Target, the BolA-like protein from Leptospira: MQDIFIEMEKLLRNGLSPSELRIEDFSEQHAGHSGNPTGKTSGTHIRIFITSPEFRGKSLLEQHRSVYRIMDPFLKEWGVHALELKTSTP

Starting binder, a nanobody (VHH): QVQLQESGGGLVQAGGSLRLSCAASGSILRVLYEGWYRQAPGKQRELVAAILNGETIVYANSVKGRFTISRDNAANTVYLQMNSLKPEDTAVYYCNVFGKLPGGGTADYWGQGTQVTVSS

Backbone model:
């Protein structure tokens, strides 16, 4: 099984140079929901806590969009169903 | 300042093969991912294959086992070998590079697209 959290972390670190980064998997709390078409019980519901100097001067919406621009192309193939973001500046 | 030129598209019979090329020129940036997308008429653009961080490869489920992405660093060119082509692979194929700018921020670069048509 490919570990998507390693790839997520690599992309986010390389793209946003975070001072703090934590990726949480909430899939176990949501296992069996009708919105889980892949049948996976892990990696489907993700929360990302990310602190980055790249967020300075950006609204919360712009900060979130920065994360999505990096991650969005791969979410489907990784089976990520829900992505929740907590962004902050150092 | 990055320019991407696709080539290799065309008309092919079902079961056939094509090899797409994407040559990059212009300013160097730190590549986060690069690869291929496609868009069929009336559909949204979708990922076909990408190389993440120069190492990890992601394929769309619909092309796994049939398509292979690779890179020639000396030629600064990304390839998509497409085997066992099906009519549902018919689309415009776009090369994409996403990278980090030297002064911060990120940038998306896209080619103009190359048509692939697979006849039944």
């Amino acid at each position: 099984m490919q570990d998507i959290f390693i790839e997520m972390e690599k992309l986010l670190r390389n793209g946003l140079s975070p001072s703090e980064l934590r990726i949480e998997d909430f899939s176990e709390q949501h296992a069996g929901h009708s919105g889980n078409p892949t049948g996976k019980t892990s990696g489907t519901h993700i929360r990302i806590f990310i602190t980055s100097p790249e967020f300075r001067g950006k609204s919360l919406l712009e900060q979130h969009r920065s994360v999505y621009r990096i991650m969005d192309p791969f979410l489907k193939e990784w089976g990520v169903h829900a992505l929740e973001l907590k962004t902050s500046t150092p | 300042q990055v320019q991407l030129q696709e080539s290799g598209g065309g008309l092919v019979q079902a079961g056939g093969s094509l090899r797409l090329s994407c040559a990059a020129s212009g300013s160097i940036l730190r590549v986060l991912y690069e690869g291929w997308y496609r868009q069929a008429p009336g559909k949204q653009r979708e990922l076909v294959a990408a190389i993440l961080n120069g190492e990890t490869i992601v394929y769309a489920n619909s092309v796994k086992g049939r398509f292979t992405i690779s890179r020639d660093n000396a030629a600064n060119t990304v390839y998509l070998q497409m085997n066992s082509l099906k009519p549902e692979d018919t689309a415009v194929y776009y090369c994409n590079v996403f990278g980090k700018l030297p002064g911060g921020g990120t940038a998306d670069y896209w080619g103009q697209g190359t048509q692939v048509t697979v006849s039944s």

The site is largely helical. Target residues L11, I70, P73, F74 and W78 offer a hydrophobic surface, accompanied by N14, G15 and the charged E7, K10, E54, R69 and E77. Numbering runs sequentially along each chain, not by an antibody scheme, and all mutations are in the binder. Nothing here is measured: every structure and outcome is a prediction.

## Round 1

Y33L/N53I is predicted to bind far worse than the starting design, our first running best. In CDR1, Y33 hydrogen-bonds to the target's R69 backbone and packs against I70, P73 and F74; in CDR2, N53 hydrogen-bonds to target N14. Neither replacement has a polar side chain, and no reliable pose emerges.

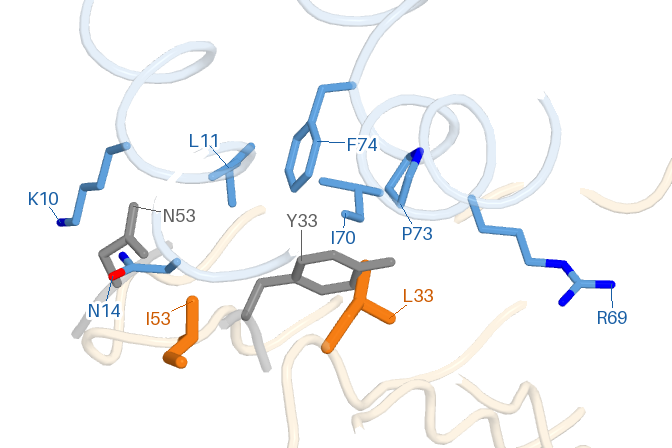
Y33L/N53I near target N14, R69, I70 and F74, with old side chains gray, new ones orange and target residues blue. The close-ups each come from a single predicted structure, whose polar contacts are dashed; the text follows the consensus of the predictions, so the two can differ.

## Round 2

N53D/G104F is strongly disfavored by the calculation and cannot be placed confidently. Aspartate lacks the amide donor that N53 can offer target N14, while phenylalanine adds bulk at a CDR3 glycine with no stable contact. Either could be responsible.

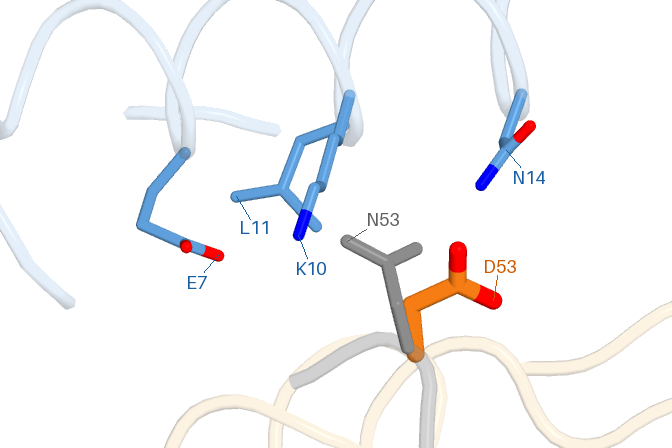
N53D overlaid on the earlier pose, near target K10, L11 and N14.

## Round 3

L52F/I57L/K100N/D108S underperforms badly in silico, leaving the pose uncertain. In CDR2, L52 rests against target L11, F74 and W78, where a ring may not fit. CDR3's K100 contacts target G15 and forms a salt bridge with E54, which asparagine cannot replace. Binder I57 and D108 only graze the target.

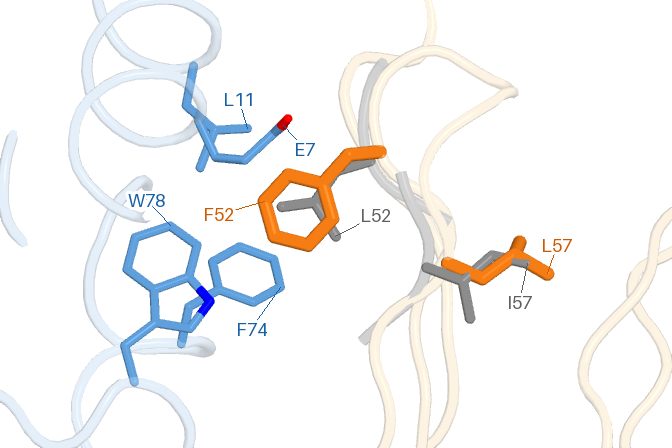
L52F/I57L with target L11, F74 and W78.

## Round 4

The calculation heavily disfavors N53D/T56I/D108E, again without a credible pose. Besides altering the partner of target N14, it removes the CDR2 hydroxyl of T56, which hydrogen-bonds to target E7. D108E is conservative and peripheral.

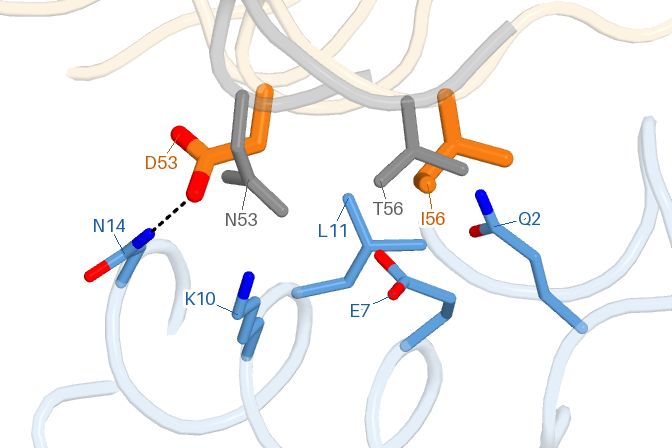
N53D/T56I with target E7, K10 and N14.

## Round 5

Y33R/N53P/Y59E/K100L is predicted to bind much worse, and its placement is unresolved. Arginine would bring charge to the hydrophobic patch near target R69, proline constrains CDR2, and leucine cannot pair with target E54. Binder Y59 only brushes target E77.

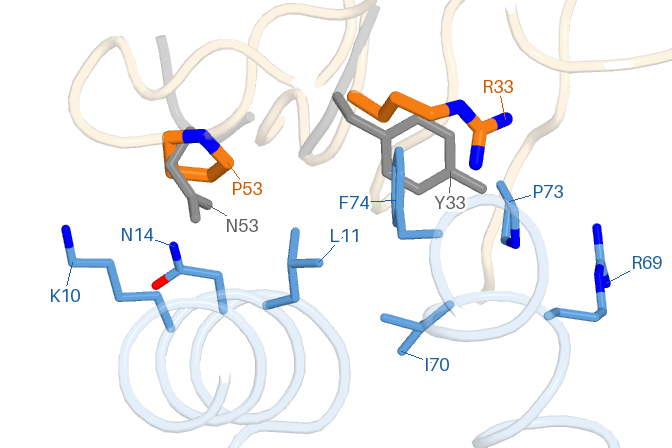
Y33R/N53P overlaid on the earlier pose, near target N14, R69 and F74.

## Round 6

Y33E/G104K also underperforms severely in silico, with no dependable pose. Position 104 has no stable contact to lose, so I suspect the cost of burying a carboxylate against target I70 and F74.

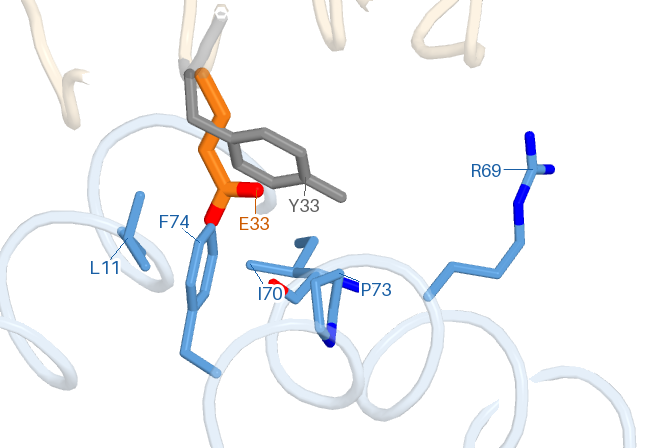
Y33E overlaid on the earlier pose, near target I70, P73 and F74.

## Round 7

K100R/G104L is predicted to bind worse. R100 keeps the contacts with target G15 and E54 and adds hydrogen bonds to S17 and the N14 backbone, while L104 finds no steady partner. The contacts do not explain the decline, and the starting design stays.

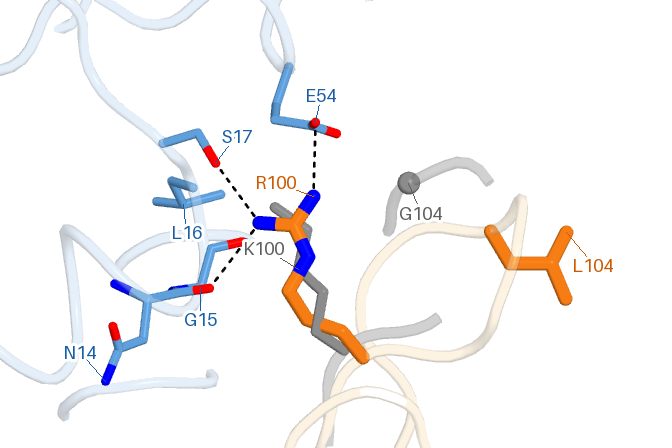
K100R/G104L with target N14, G15, S17 and E54.

## Round 8

L32I/F98L is favored by the calculation and becomes the running best. In CDR1, I32 keeps target G15 but releases N14; in CDR3, L98 lies against target R69 and I70 as phenylalanine did. Binder N53 gains packing with target K10 and L11, and binder T106 a hydrogen bond to R69. The reshaped pair may let the loops settle closer.

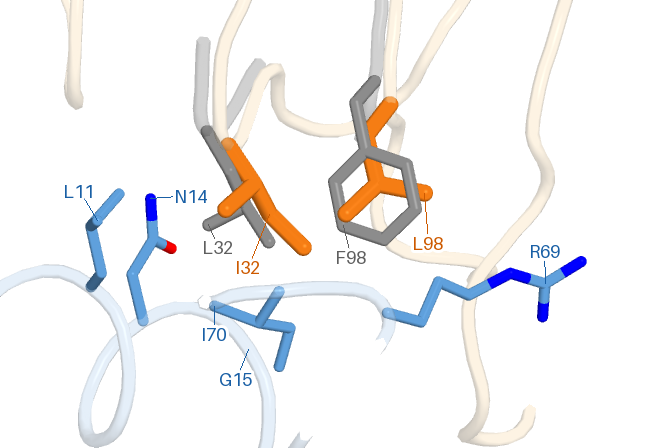
L32I/F98L with target N14, G15, R69 and I70.

## Round 9

V31I/Y33M/L52V is predicted to bind far worse, yielding no trustworthy pose. V31 bonds to target N14 through its backbone, which isoleucine could also do. Likelier problems are losing Y33's polar ring and shortening the side chain that reaches target L11, F74 and W78.

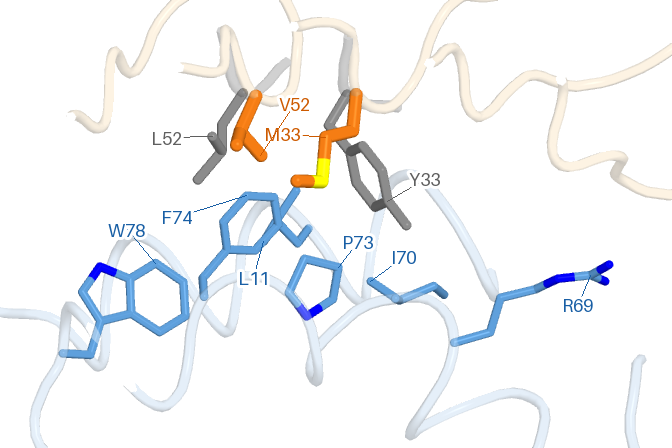
Y33M/L52V overlaid on the earlier pose, near target L11, F74 and W78.

## Round 10

N53V/Y59E/K100I performs about the same in silico and is not kept. V53 trades the hydrogen bond to target N14 for packing, still touching K10 and L11; E59 remains peripheral. I100 retains only its packing on target G15. Binder G105 also loses its bond to target E54, and binder E55 its salt bridge to K10. New packing of binder V58 against target F74 and W78 may compensate.

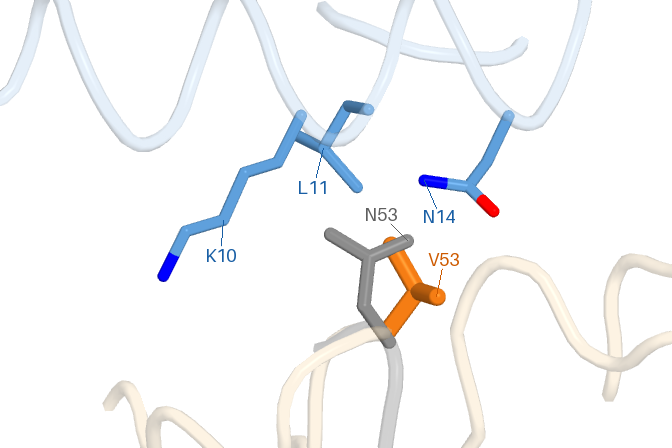
N53V with target K10, L11 and N14.

## Round 11

L52N/N53F/L98Q/T106W is strongly disfavored by the calculation, which finds no convincing pose. Amides replace the leucines facing target L11/F74/W78 and R69/I70, while large rings replace the small partners of N14 and R69. Both poor packing and crowding are plausible.

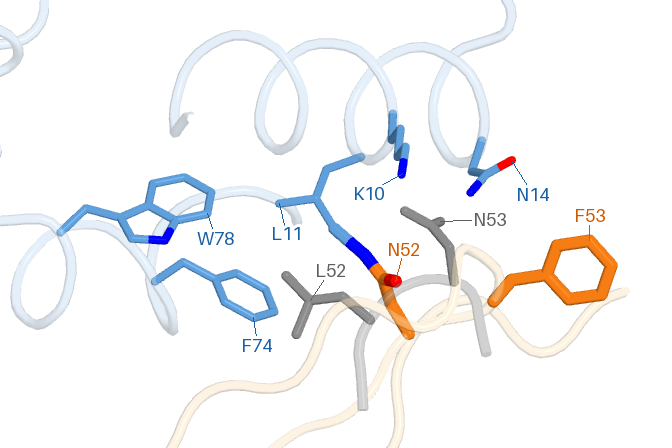
L52N/N53F with target L11, N14, F74 and W78.

## Round 12

Y33I/G104S/G105V/D108G underperforms by a wide margin in silico. I33 packs against target L11, I70 and F74 but loses P73 and the R69 backbone bond. V105 loses glycine's bond to target E54, while positions 104 and 108 remain marginal. Binder N53 and T106 also give up their round 8 gains. Hydrophobic contact at 33 may not suffice.

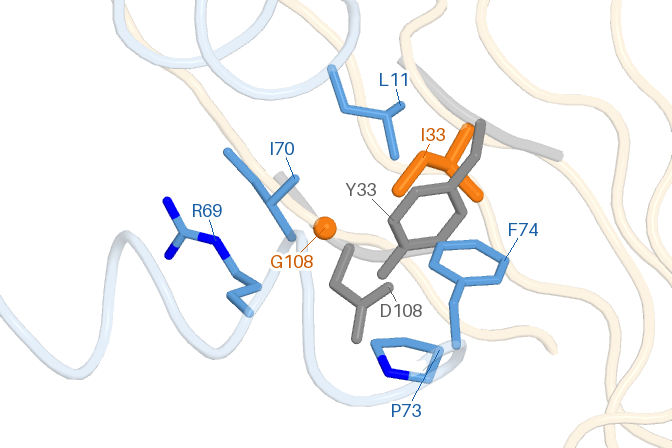
Y33I/D108G with target L11, R69, I70 and F74.

## Round 13

Y33F/G104A/G105K is predicted to bind far worse. The binder adopts a different pose, with F33 against target K10 and N14, and A104 and K105 grazing D3. The tyrosine hydroxyl may have helped fix the orientation, though losing the CDR3 glycines could matter too.

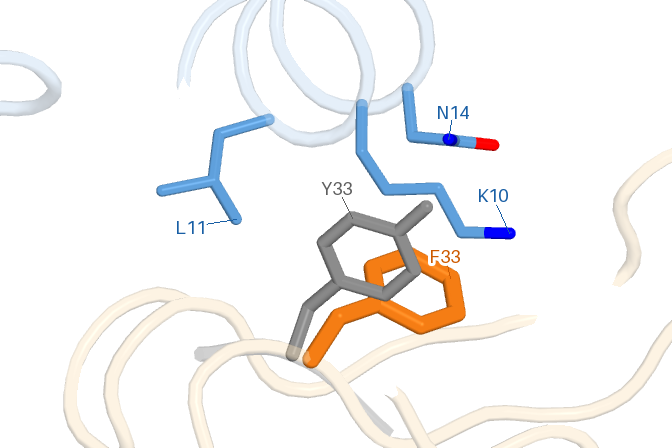
Y33F near target K10, L11 and N14, with the old binder overlaid on the new pose.

## Round 14

Y33H/T56S/V58I outperforms the running best in silico and replaces it. H33 packs against target L11 and F74 and hydrogen-bonds to the backbone of I70 instead of R69. S56 preserves the bond to target E7. In CDR2, I58 extends valine's contact with target E77 to F74 and W78, as binder L52 releases W78 and framework Y37 meets P73. Retaining a polar ring while widening hydrophobic coverage could explain the gain, but no mutation is isolated.

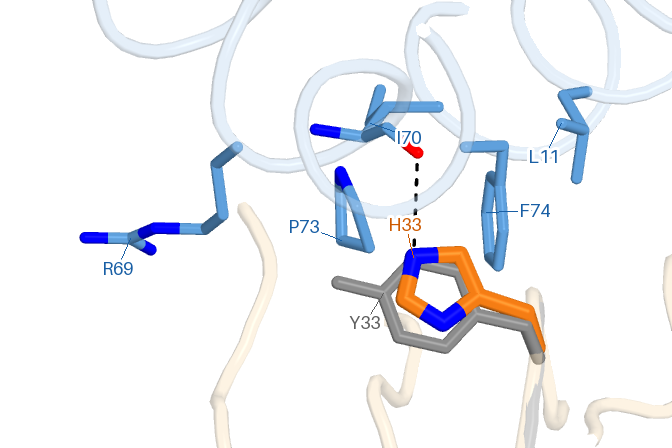
Y33H with target L11, R69, I70 and F74.

## Round 15

L29F/I57E/T106D/D108N is predicted to bind better and is carried forward. Of these positions only 106 holds a steady contact, and aspartate turns its hydrogen bond with target R69 into a salt bridge. Binder I32 and H33 gain packing against target I70, and H33 also bonds to the R69 backbone. The charge pair is the obvious candidate, although the other mutations could act indirectly.

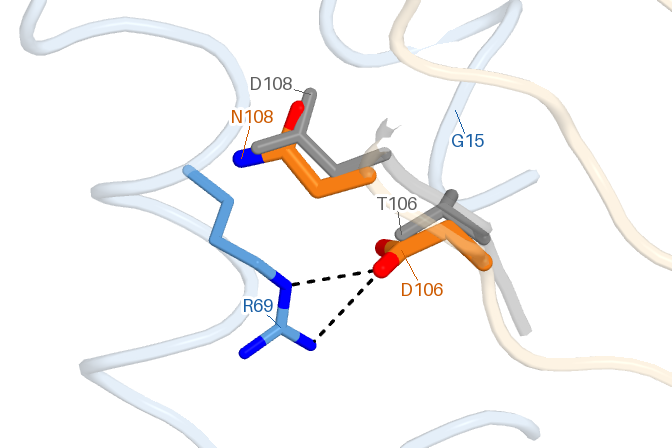
T106D/D108N with target G15 and R69.

## Round 16

The calculation strongly disfavors R30Y/I32L/H33D, and no pose is secure. In CDR1, R30 hydrogen-bonds to target N14 and I32 packs against G15 and I70; both are changed. Aspartate at 33 also brings charge to the hydrophobic patch and cannot donate to backbone carbonyls.

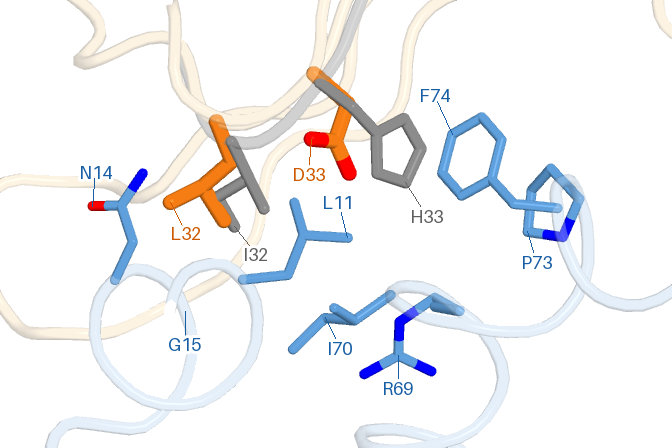
H33D/I32L overlaid on the earlier pose, near target G15, I70 and F74.

## Round 17

L52E/S56P/G105D underperforms sharply in silico and has no reliable placement. Glutamate would face target L11 and F74, proline removes the hydroxyl serving E7, and aspartate approaches the like-charged E54. Each is a plausible liability.

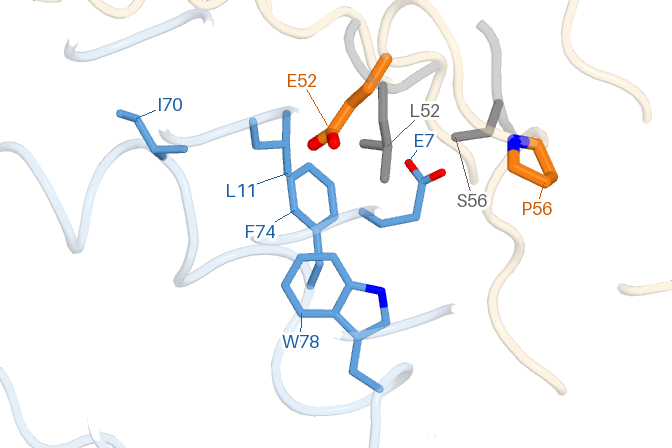
L52E/S56P overlaid on the earlier pose, near target E7, L11 and F74.

## Round 18

H33M/L52N/I58H is predicted to bind much worse, with an undetermined pose. Every replaced residue touches target F74. Methionine lacks histidine's hydrogen-bond donor, and the other mutations make hydrophobic contacts polar, probably undermining the center of the interface.

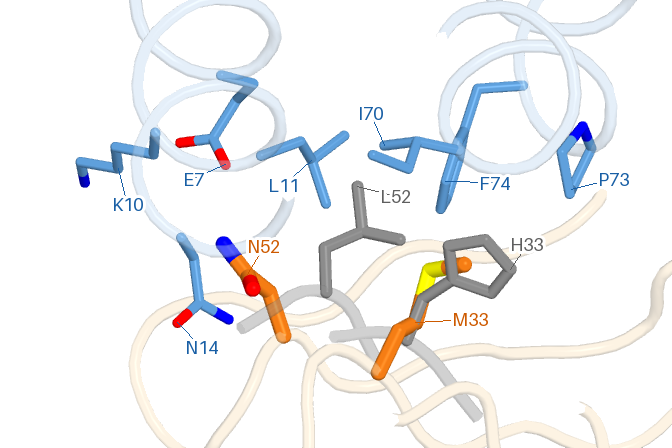
H33M/L52N with target L11, I70 and F74.

## Round 19

N53I/E55Q is heavily disfavored by the calculation. I53 touches target N14 but loses the hydrogen bond and the packing against K10 and L11. Q55 loses the salt bridge to K10, binder H33 its R69 bond, and framework L47 its E77 contact. Round 10 tolerated valine at 53 and loss of that salt bridge, so isoleucine's extra bulk may be the problem, though the backgrounds differ.

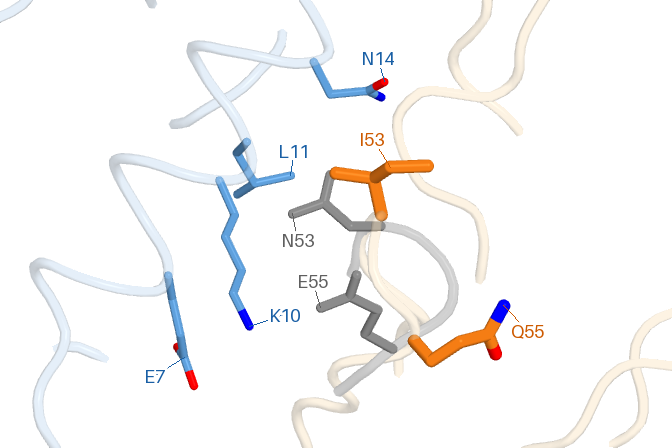
N53I/E55Q with target K10, L11 and N14.

## The resulting design

The best design overall comes from round 15 and combines L32I/F98L, Y33H/T56S/V58I and L29F/I57E/T106D/D108N. It is predicted to bind far better than the start, with a confidently modelled interface.

Final sequence: QVQLQESGGGLVQAGGSLRLSCAASGSIFRVIHEGWYRQAPGKQRELVAAILNGESEIYANSVKGRFTISRDNAANTVYLQMNSLKPEDTAVYYCNVLGKLPGGGDANYWGQGTQVTVSS

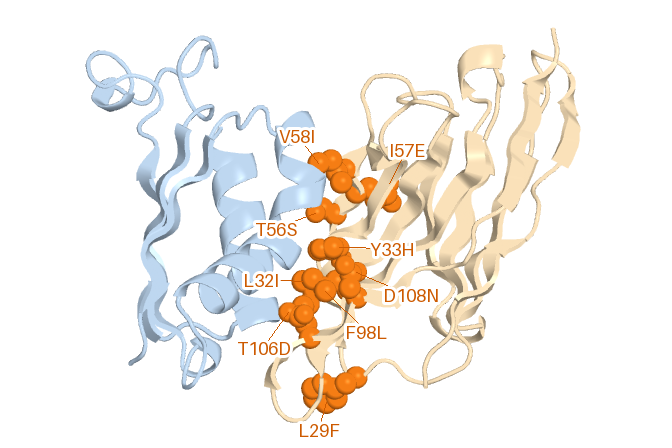
The final complex, target pale blue and binder pale orange, with side chains that differ from the start as orange spheres.

## What this target wants

The predictions favor a hydrophobic center with a polar rim. Binder I32, L52, I58 and L98, helped by framework Y37 and L47 and by A50, cover target G15, L11, I70, P73, F74 and W78. Position 33 appears to need a ring that both packs and hydrogen-bonds to the target's R69/I70 backbone, as histidine and tyrosine do.

At the rim, the favored design has binder R30, the V31 backbone and a compact N53 on target N14, a hydroxyl at 56 for E7, and an acid at 106 for R69. Binder E55 and K100 pair with target K10 and E54, though those salt bridges seem replaceable.

The predictions argue against charged or purely hydrophobic residues at 33, departures from leucine at 52, bulk, aspartate or proline at 53, and replacing the glycines at 104 and 105. Because the mutations always came in groups, these preferences are inferences from recurring patterns.